The target is a BON domain-containing protein from the Terrabacteria group.

Target sequence: MTAGPGVPGRVEISARALHSLARAVAAERLGAPARRVRVELGDHAGGLALQVTGPIRTQDDVVASAVAAAERVRVRVGELSGRRVGSAHIELTGIVHEHDGRVR

Starting minibinder sequence: SREQIELAKKYIEEGRKEAAKGGEKAKEIYRNFKSQFEEFIRLLEAPPKIIAVRFDKDLIRELFEEFLKKVKAAN

The two are predicted to dock like this:
């Protein structure tokens, strides 16, 4: 059975597709432009290990927001990729503020 | 890293001193700030397993400066 990329009866996601998916998910959960988000994928203890670097959009508790974002990224990448995601580590580089928007 | 833990601890103590100069609003703002930084320290001190969060050193300073702004505005 074929569902999107991959061979029939087996679901395989290329490393490039997995990276693109993880970066898109990370950017969404951080509330940051994708171009400011980097993702590295590793294998640790039989599952994916995500390392994410980028800013976070939040008005409140930055630590709680970042912890929540990391958990959501781990779960969502697992759901979309069909792979177990054993860890998600985030290095925050800044905060995206409402004032960072620009008028055209 | 160990540097981030030491910096966070430094700002917790500096924040305590600044909040002590203010009233109840400043102390409430400090409690939230302290709780946030203590959780950050706890995350760095425990071996990372499933979820880990780190801050750039510049971001740690930025968060402390935002705390000071809130304390000043509460006076």
């Amino acid at each position: 059975m074929t569902a999107g990329p991959g061979v029939p009866g087996r679901v395989e996601i290329s490393a490039r597709a997995l990276h693109s998916l993880a970066r898109a998910v990370a950017a969404e959960r951080l509330g940051a432009p994708a171009r400011r988000v980097r993702v590295e994928l590793g294998d640790h203890a039989g599952g994916l290990a995500l390392q994410v670097t980028g800013p976070i959009r939040t008005q409140d508790d930055v630590v709680a927001s970042a912890v929540a974002a990391a958990e959501r990224v781990r779960v969502r990448v697992g759901e979309l990729s069909g792979r177990r995601v054993g860890s998600a580590h985030i290095e925050l580089t800044g905060i995206v503020h409402e004032h960072d928007g620009r008028v055209r | 890293s160990r540097e981030q833990i030491e910096l966070a601890k430094k700002y917790i103590e500096e924040g305590r001193k600044e909040a002590a100069k203010g009233g109840e609003k400043a102390k409430e703002i400090y409690r939230n700030f302290k709780s946030q930084f203590e959780e950050f320290i706890r995350l760095l001190e425990a071996p990372p397993k499933i979820i880990a969060v780190r801050f750039d050193k510049d971001l740690i300073r930025e968060l402390f400066e935002e705390f000071l702004k809130k304390v000043k505005a509460a006076n």

Every structure here is a prediction, and each verdict on binding was computed from the modelled interface rather than measured.

## Variant 1: positions 36 and 63

The binder received phenylalanine in place of Gln36 and tyrosine in place of Leu63. Gln36, on helix 2, had touched target Asp61 and Val63 and hydrogen-bonded to the backbone of Val62 and Val63. Leu63, on helix 3, had rested against target Val62.

The variant ranked worse, leaving the starting design as the baseline. It could not be placed reliably on the target, so no contacts show which substitution was responsible.

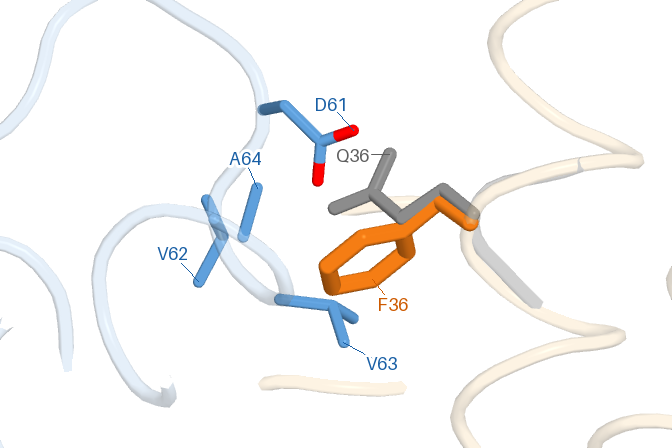
Phenylalanine in place of Gln36, overlaid on the earlier design's pose, with the old side chain gray, the new one orange and target Asp61 to Ala64 blue. Throughout, dashed lines are the polar contacts of just the one model drawn; some don't hold up in repeat predictions, and the text doesn't count them.

## Variant 2: position 54

Histidine went in place of Arg54, a binder strand residue whose backbone hydrogen-bonded to target Ile90 and Leu92. The ranking hardly moved, and arginine stayed. Histidine made the same bonds, probably because pairing between strands relies on main-chain atoms that both residues share.

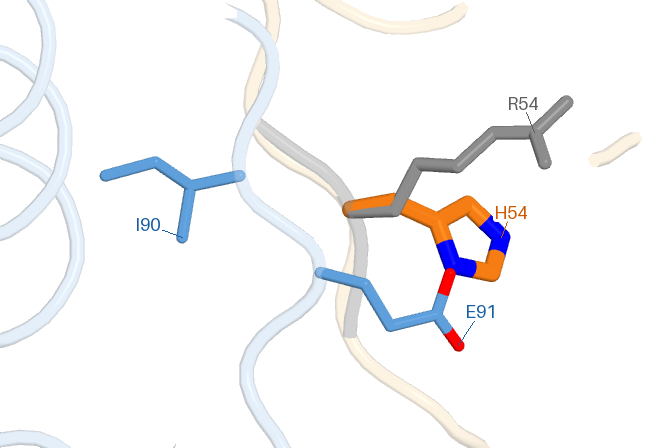
Histidine in place of Arg54, beside target Ile90 and Glu91.

## Variant 3: position 56

The loop after the binder's strand took threonine in place of Asp56, which had only grazed target Leu92 and Thr93. This was a better predicted binder and became the baseline.

Thr56 lay against target Glu91 and Thr93 and formed a main-chain hydrogen bond with Leu92. Threonine favors an extended backbone, so it may have prolonged the strand pairing while removing a negative charge near target Glu91.

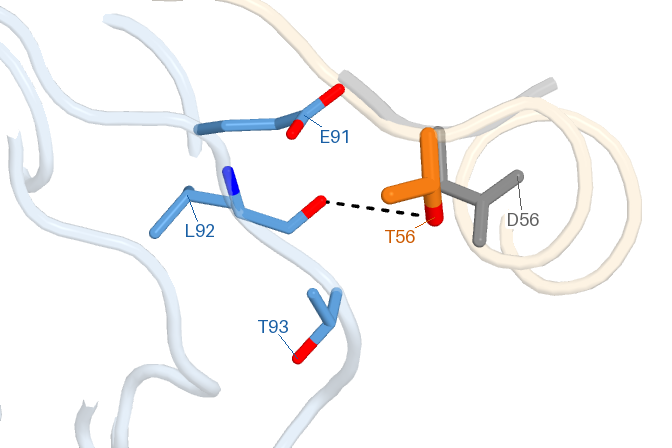
Threonine in place of Asp56, with target Glu91, Leu92 and Thr93.

## Variant 4: position 39

On helix 2, tyrosine went in place of Glu39, which had touched target Val63 and sat near the similarly charged Asp61. The design ranked better, and tyrosine was carried forward.

The ring covered target Val63, Ala64 and Val67. Burying more of this nonpolar helix face and relieving charge repulsion could both have helped.

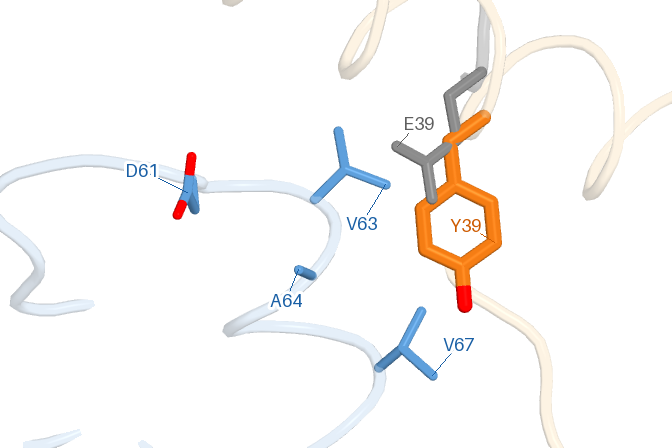
Tyrosine in place of Glu39, with target Asp61, Val63, Ala64 and Val67.

## Variant 5: position 49

The loop before the binder's strand received glutamine in place of Lys49, which had brushed target Ser87 and His89. Predicted binding was about the same, so the baseline kept lysine. A hydrogen bond appeared between the backbone of Gln49 and target His89, but apparently added little.

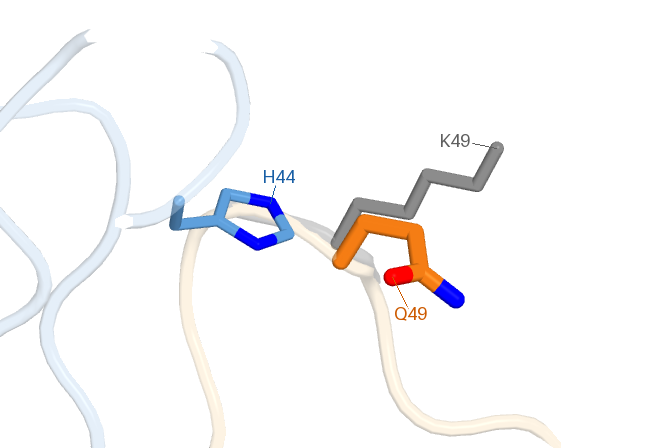
Glutamine in place of Lys49, with target His44.

## Variant 6: position 40

Next came methionine in place of Phe40, a helix 2 residue resting on target Val63. The result was a far better predicted binder and the new baseline.

Met40 still touched Val63. Elsewhere, binder Leu43 reached target Val67 and binder Thr56 added a hydrogen bond to the backbone of target Leu92, although binder Phe55 lost target Val62. A slimmer, flexible side chain plausibly let the helix settle more snugly.

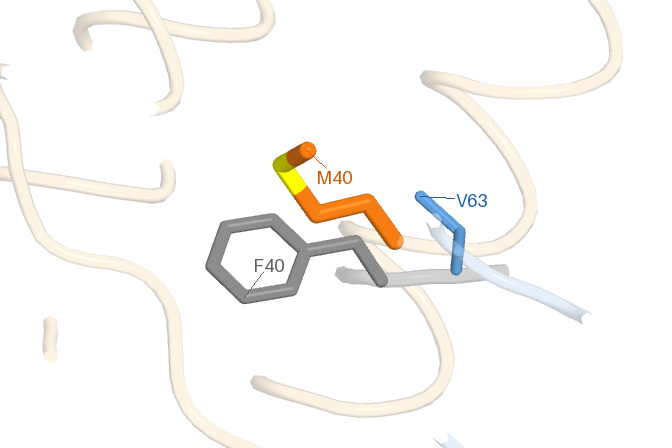
Methionine in place of Phe40, beside target Val63.

## Variant 7: position 50

Proline went in place of Ile50, a binder loop residue that leaned on target Arg74 and paired with the backbone of Ala88. It ranked about level and was not kept.

Pro50 preserved both interactions, though binder Ile51 lost touch with target Arg74. Proline has no amide hydrogen, so the backbone bond presumably needs only this position's carbonyl.

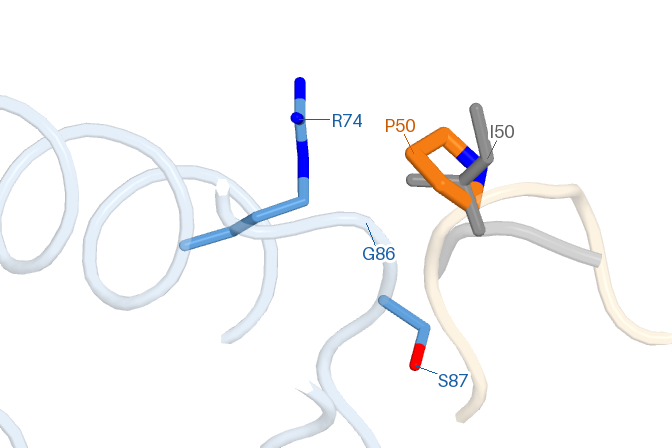
Proline in place of Ile50, with target Arg74, Gly86 and Ser87.

## Variant 8: position 43

Helix 2 took tyrosine in place of Leu43, which had sat against target Val67. This variant ranked far worse and was dropped.

Tyr43 still reached that valine, but binder Tyr39 no longer did. Positions 39 and 43 lie a helical turn apart, so the rings may have crowded each other.

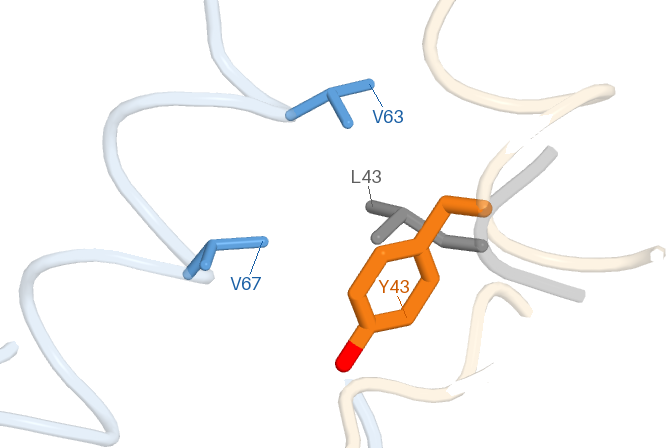
Tyrosine in place of Leu43, with target Val63 and Val67.

## Variant 9: positions 39 and 56

This binder combined arginine in place of Tyr39 with serine in place of Thr56. The tyrosine had covered target Val63, Ala64 and Val67, while the threonine had touched Glu91 and Thr93 and bonded to Leu92. The pair made a poorer predicted binder, and neither was retained.

Arg39 formed a salt bridge with target Asp61 but gave up the nonpolar patch, and Ser56 kept only the main-chain bond to target Leu92. Lost packing at either site may have outweighed the new charge pair.

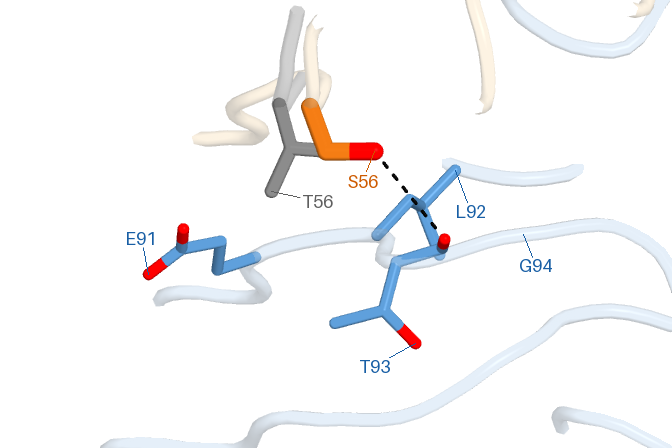
Serine in place of Thr56, alongside target Glu91 to Gly94.

## Variant 10: position 36

Tryptophan went in place of the binder's Gln36, which had hydrogen-bonded to the backbone of target Val62 and Val63. It proved a far poorer predicted binder, so glutamine stayed.

Trp36 instead lay against target Asp60 and Asp61, hydrogen-bonding to the latter, and binder Tyr39 lost target Ala64. The bulky ring probably fitted badly at the start of the target helix.

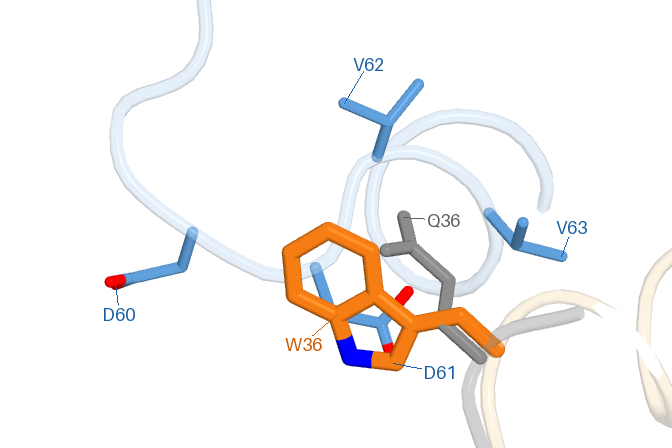
Tryptophan in place of Gln36, with target Asp60 to Val63.

## Variant 11: positions 39 and 53

The binder carried phenylalanine in place of both Tyr39 and the strand's Val53. The former had touched target Val63, Ala64 and Val67, the latter Ala66 and Val67. The ranking was essentially unchanged, and the baseline stood.

Phe39 lost target Ala64, while Phe53 added target Ala70 and Ile90. Both substitutions may have been neutral, or their effects may have cancelled.

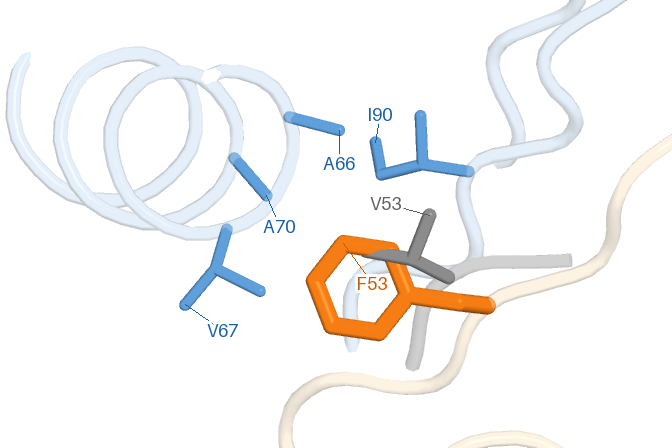
Phenylalanine in place of Val53, with target Ala66, Val67, Ala70 and Ile90.

## Variant 12: position 51

On the binder's strand, phenylalanine went in place of Ile51, which had nestled against target Ala70, Glu71 and Arg74. Ranking far worse, it was set aside.

The ring touched target Val67 and Ala70, leaving Glu71 and Arg74. This site seems to suit the compact, branched shape of isoleucine, with hydrophobicity alone being insufficient.

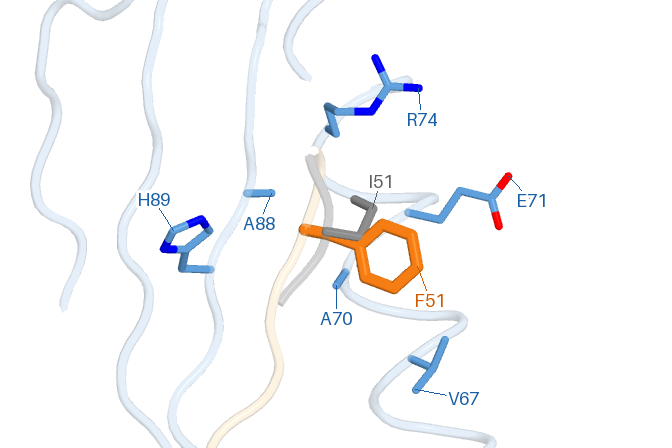
Phenylalanine in place of Ile51, with target Val67, Ala70, Glu71 and Arg74.

## Variant 13: positions 40 and 62

Tryptophan in place of Met40 came with histidine in place of Glu62 on binder helix 3. The old residues had touched target Val63 and Ile95, respectively. Together the substitutions gave a far poorer predicted binder and were discarded.

Trp40 stayed on Val63, but His62 only skimmed Ile95, and binder Tyr39 lost target Ala64. Crowding at position 40 would fit methionine's advantage over phenylalanine, though histidine's share cannot be separated.

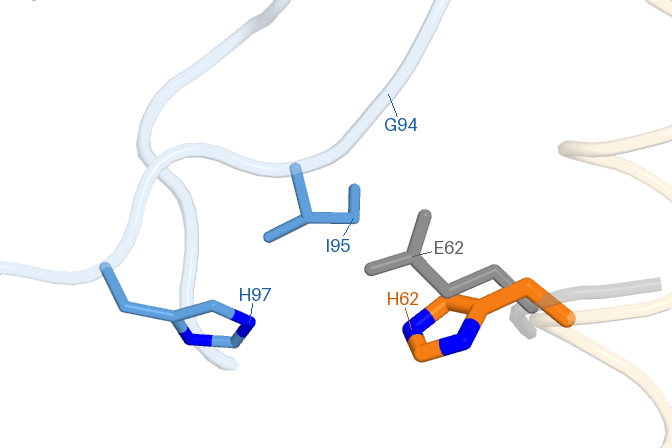
Histidine in place of Glu62, with target Gly94, Ile95 and His97.

## Variant 14: position 39

Asparagine went in place of Tyr39, the binder's cover for target Val63, Ala64 and Val67. The variant ranked worse, and tyrosine remained.

Asn39 scarcely reached Val63, and binder Leu43 lost target Val67. A short polar side chain appears poorly suited to covering this patch.

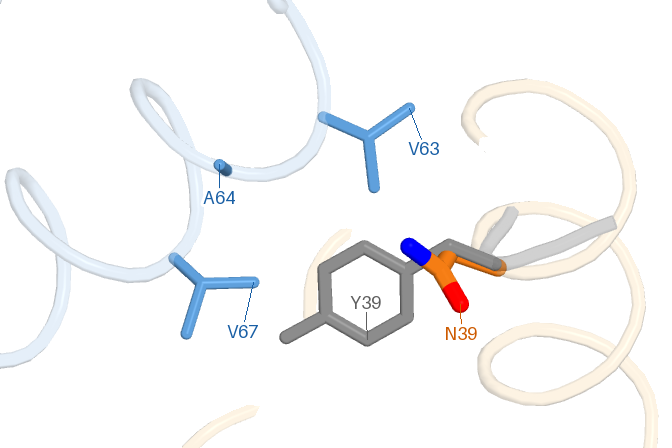
Asparagine in place of Tyr39, with target Val63, Ala64 and Val67.

## Variant 15: positions 36 and 49

Here the binder had tyrosine in place of Gln36 and glutamine in place of Lys49. Gln36 had bonded to the backbone of target Val62 and Val63, while Lys49 had grazed target Ser87 and His89. This combination ranked worse and was not adopted.

Tyr36 hydrogen-bonded to target Asp61 instead, Gln49 bonded to target His89, and binder Tyr39 lost target Ala64 and Val67. Since Gln49 had been neutral on an earlier baseline, the ring is the likelier cause.

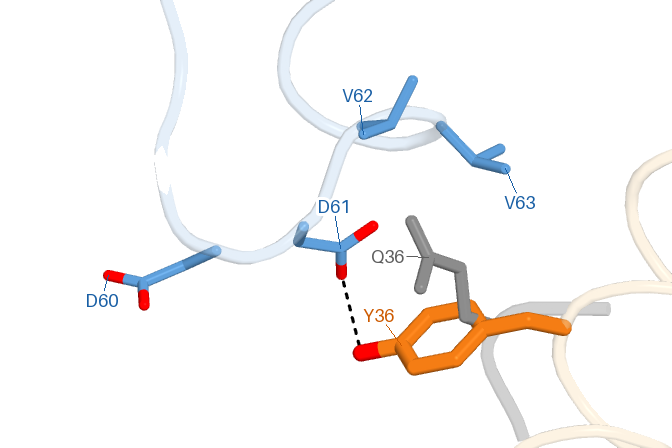
Tyrosine in place of Gln36, with target Asp60 to Val63.

## Variant 16: positions 49 and 59

Glutamate in place of Lys49 was paired with phenylalanine in place of Leu59 on binder helix 3. The lysine had lightly touched target Ser87 and His89, and the leucine had rested on Leu92, Gly94 and Ile95. A better predicted binder resulted, and both substitutions entered the baseline.

The backbone of Glu49 bonded to target His89, and Phe59 added target Thr93 to leucine's contacts. Binder Leu63 also reached target Ile95, and binder Glu66 bonded to target His97. Closer seating of helix 3 is a plausible explanation, but neither substitution was tested alone.

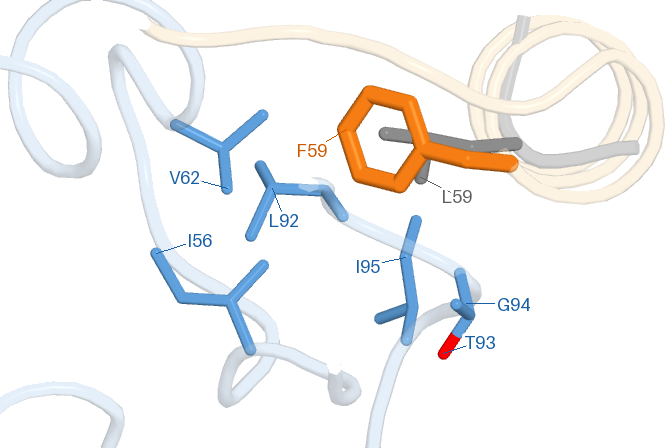
Phenylalanine in place of Leu59, with target Ile56, Val62 and Leu92 to Ile95.

## Variant 17: position 36

Methionine went in place of binder Gln36, which had touched target Asp61 and bonded to the backbone of Val62 and Val63. The two designs ranked about equally, so glutamine was retained.

Met36 contacted target Asp61 and Val63 without those hydrogen bonds. They therefore seem replaceable, which suggests that the aromatic residues tried here suffered mainly from their shape.

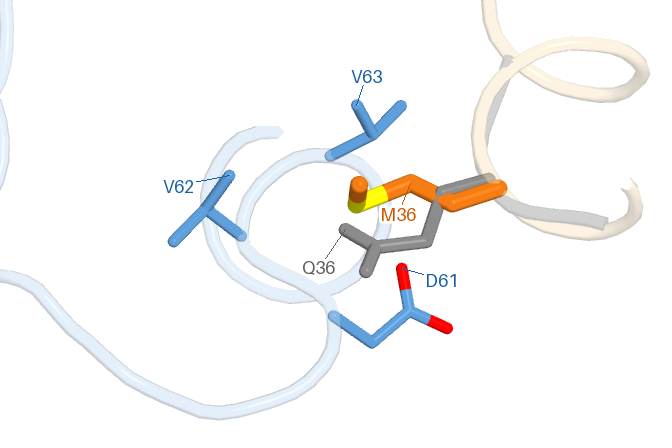
Methionine in place of Gln36, with target Asp61, Val62 and Val63.

## Variant 18: position 58

Binder helix 3 received proline in place of Asp58, which had made only glancing contact with target Thr93. Predicted binding held steady, and the baseline was unchanged. Pro58 was just as peripheral, and was probably tolerated because a helix's first turn can accommodate proline.

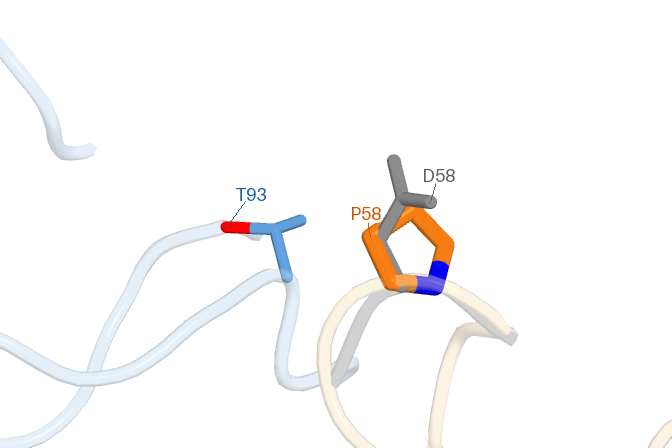
Proline in place of Asp58, near target Thr93.

## Variant 19: position 43

Glycine went in place of Leu43, the helix 2 residue against target Val67. The design ranked far worse, and leucine stayed.

Gly43 made no consistent contact with the target, and binder Tyr39 lost target Ala64. Removing the side chain likely left a gap, and glycine may also have loosened the helix.

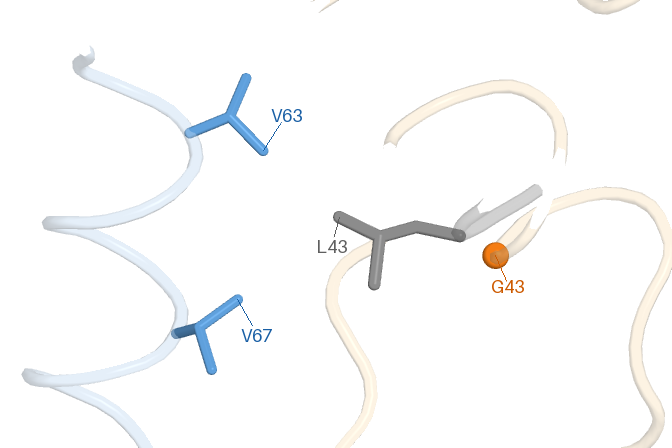
Glycine in place of Leu43, with target Val63 and Val67.

## What the predictions favor

The best design was variant 16, a far better predicted binder than the start, with a confidently modelled interface. Its substituted residues were Tyr39, Met40, Glu49, Thr56 and Phe59.

Final sequence: SREQIELAKKYIEEGRKEAAKGGEKAKEIYRNFKSQFEYMIRLLEAPPEIIAVRFTKDFIRELFEEFLKKVKAAN

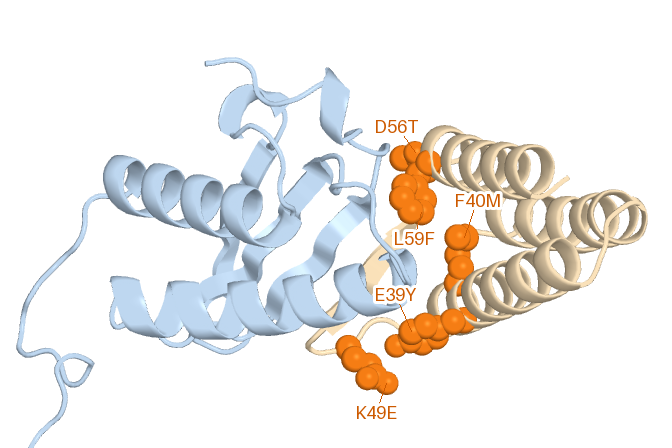
The final complex, with the target pale blue, the binder pale orange and the side chains that differ from the start as orange spheres.

The predictions favored a binder whose residues 50 to 56 paired, backbone to backbone, with the target strand from Ala88 to Leu92. Within that binder stretch, isoleucine suited position 51 and threonine position 56, while positions 50 and 54 accepted replacements that preserved the pairing.

Against the target's nonpolar Val63, Ala64 and Val67, binder helix 2 did best with an aromatic ring at 39, flexible methionine at 40, medium-sized leucine at 43, and slender glutamine or methionine at 36. Along target Leu92 to His97, the favored helix 3 offered Phe59, which was tested only together with binder Glu49, supported by Glu62, Leu63 and Glu66.

The models argued against aromatic rings at binder positions 36, 40, 43 and 51, glycine at 43, aspartate at 56, and short polar or charged residues at 39. New polar contacts did not make up for lost packing on the target helix.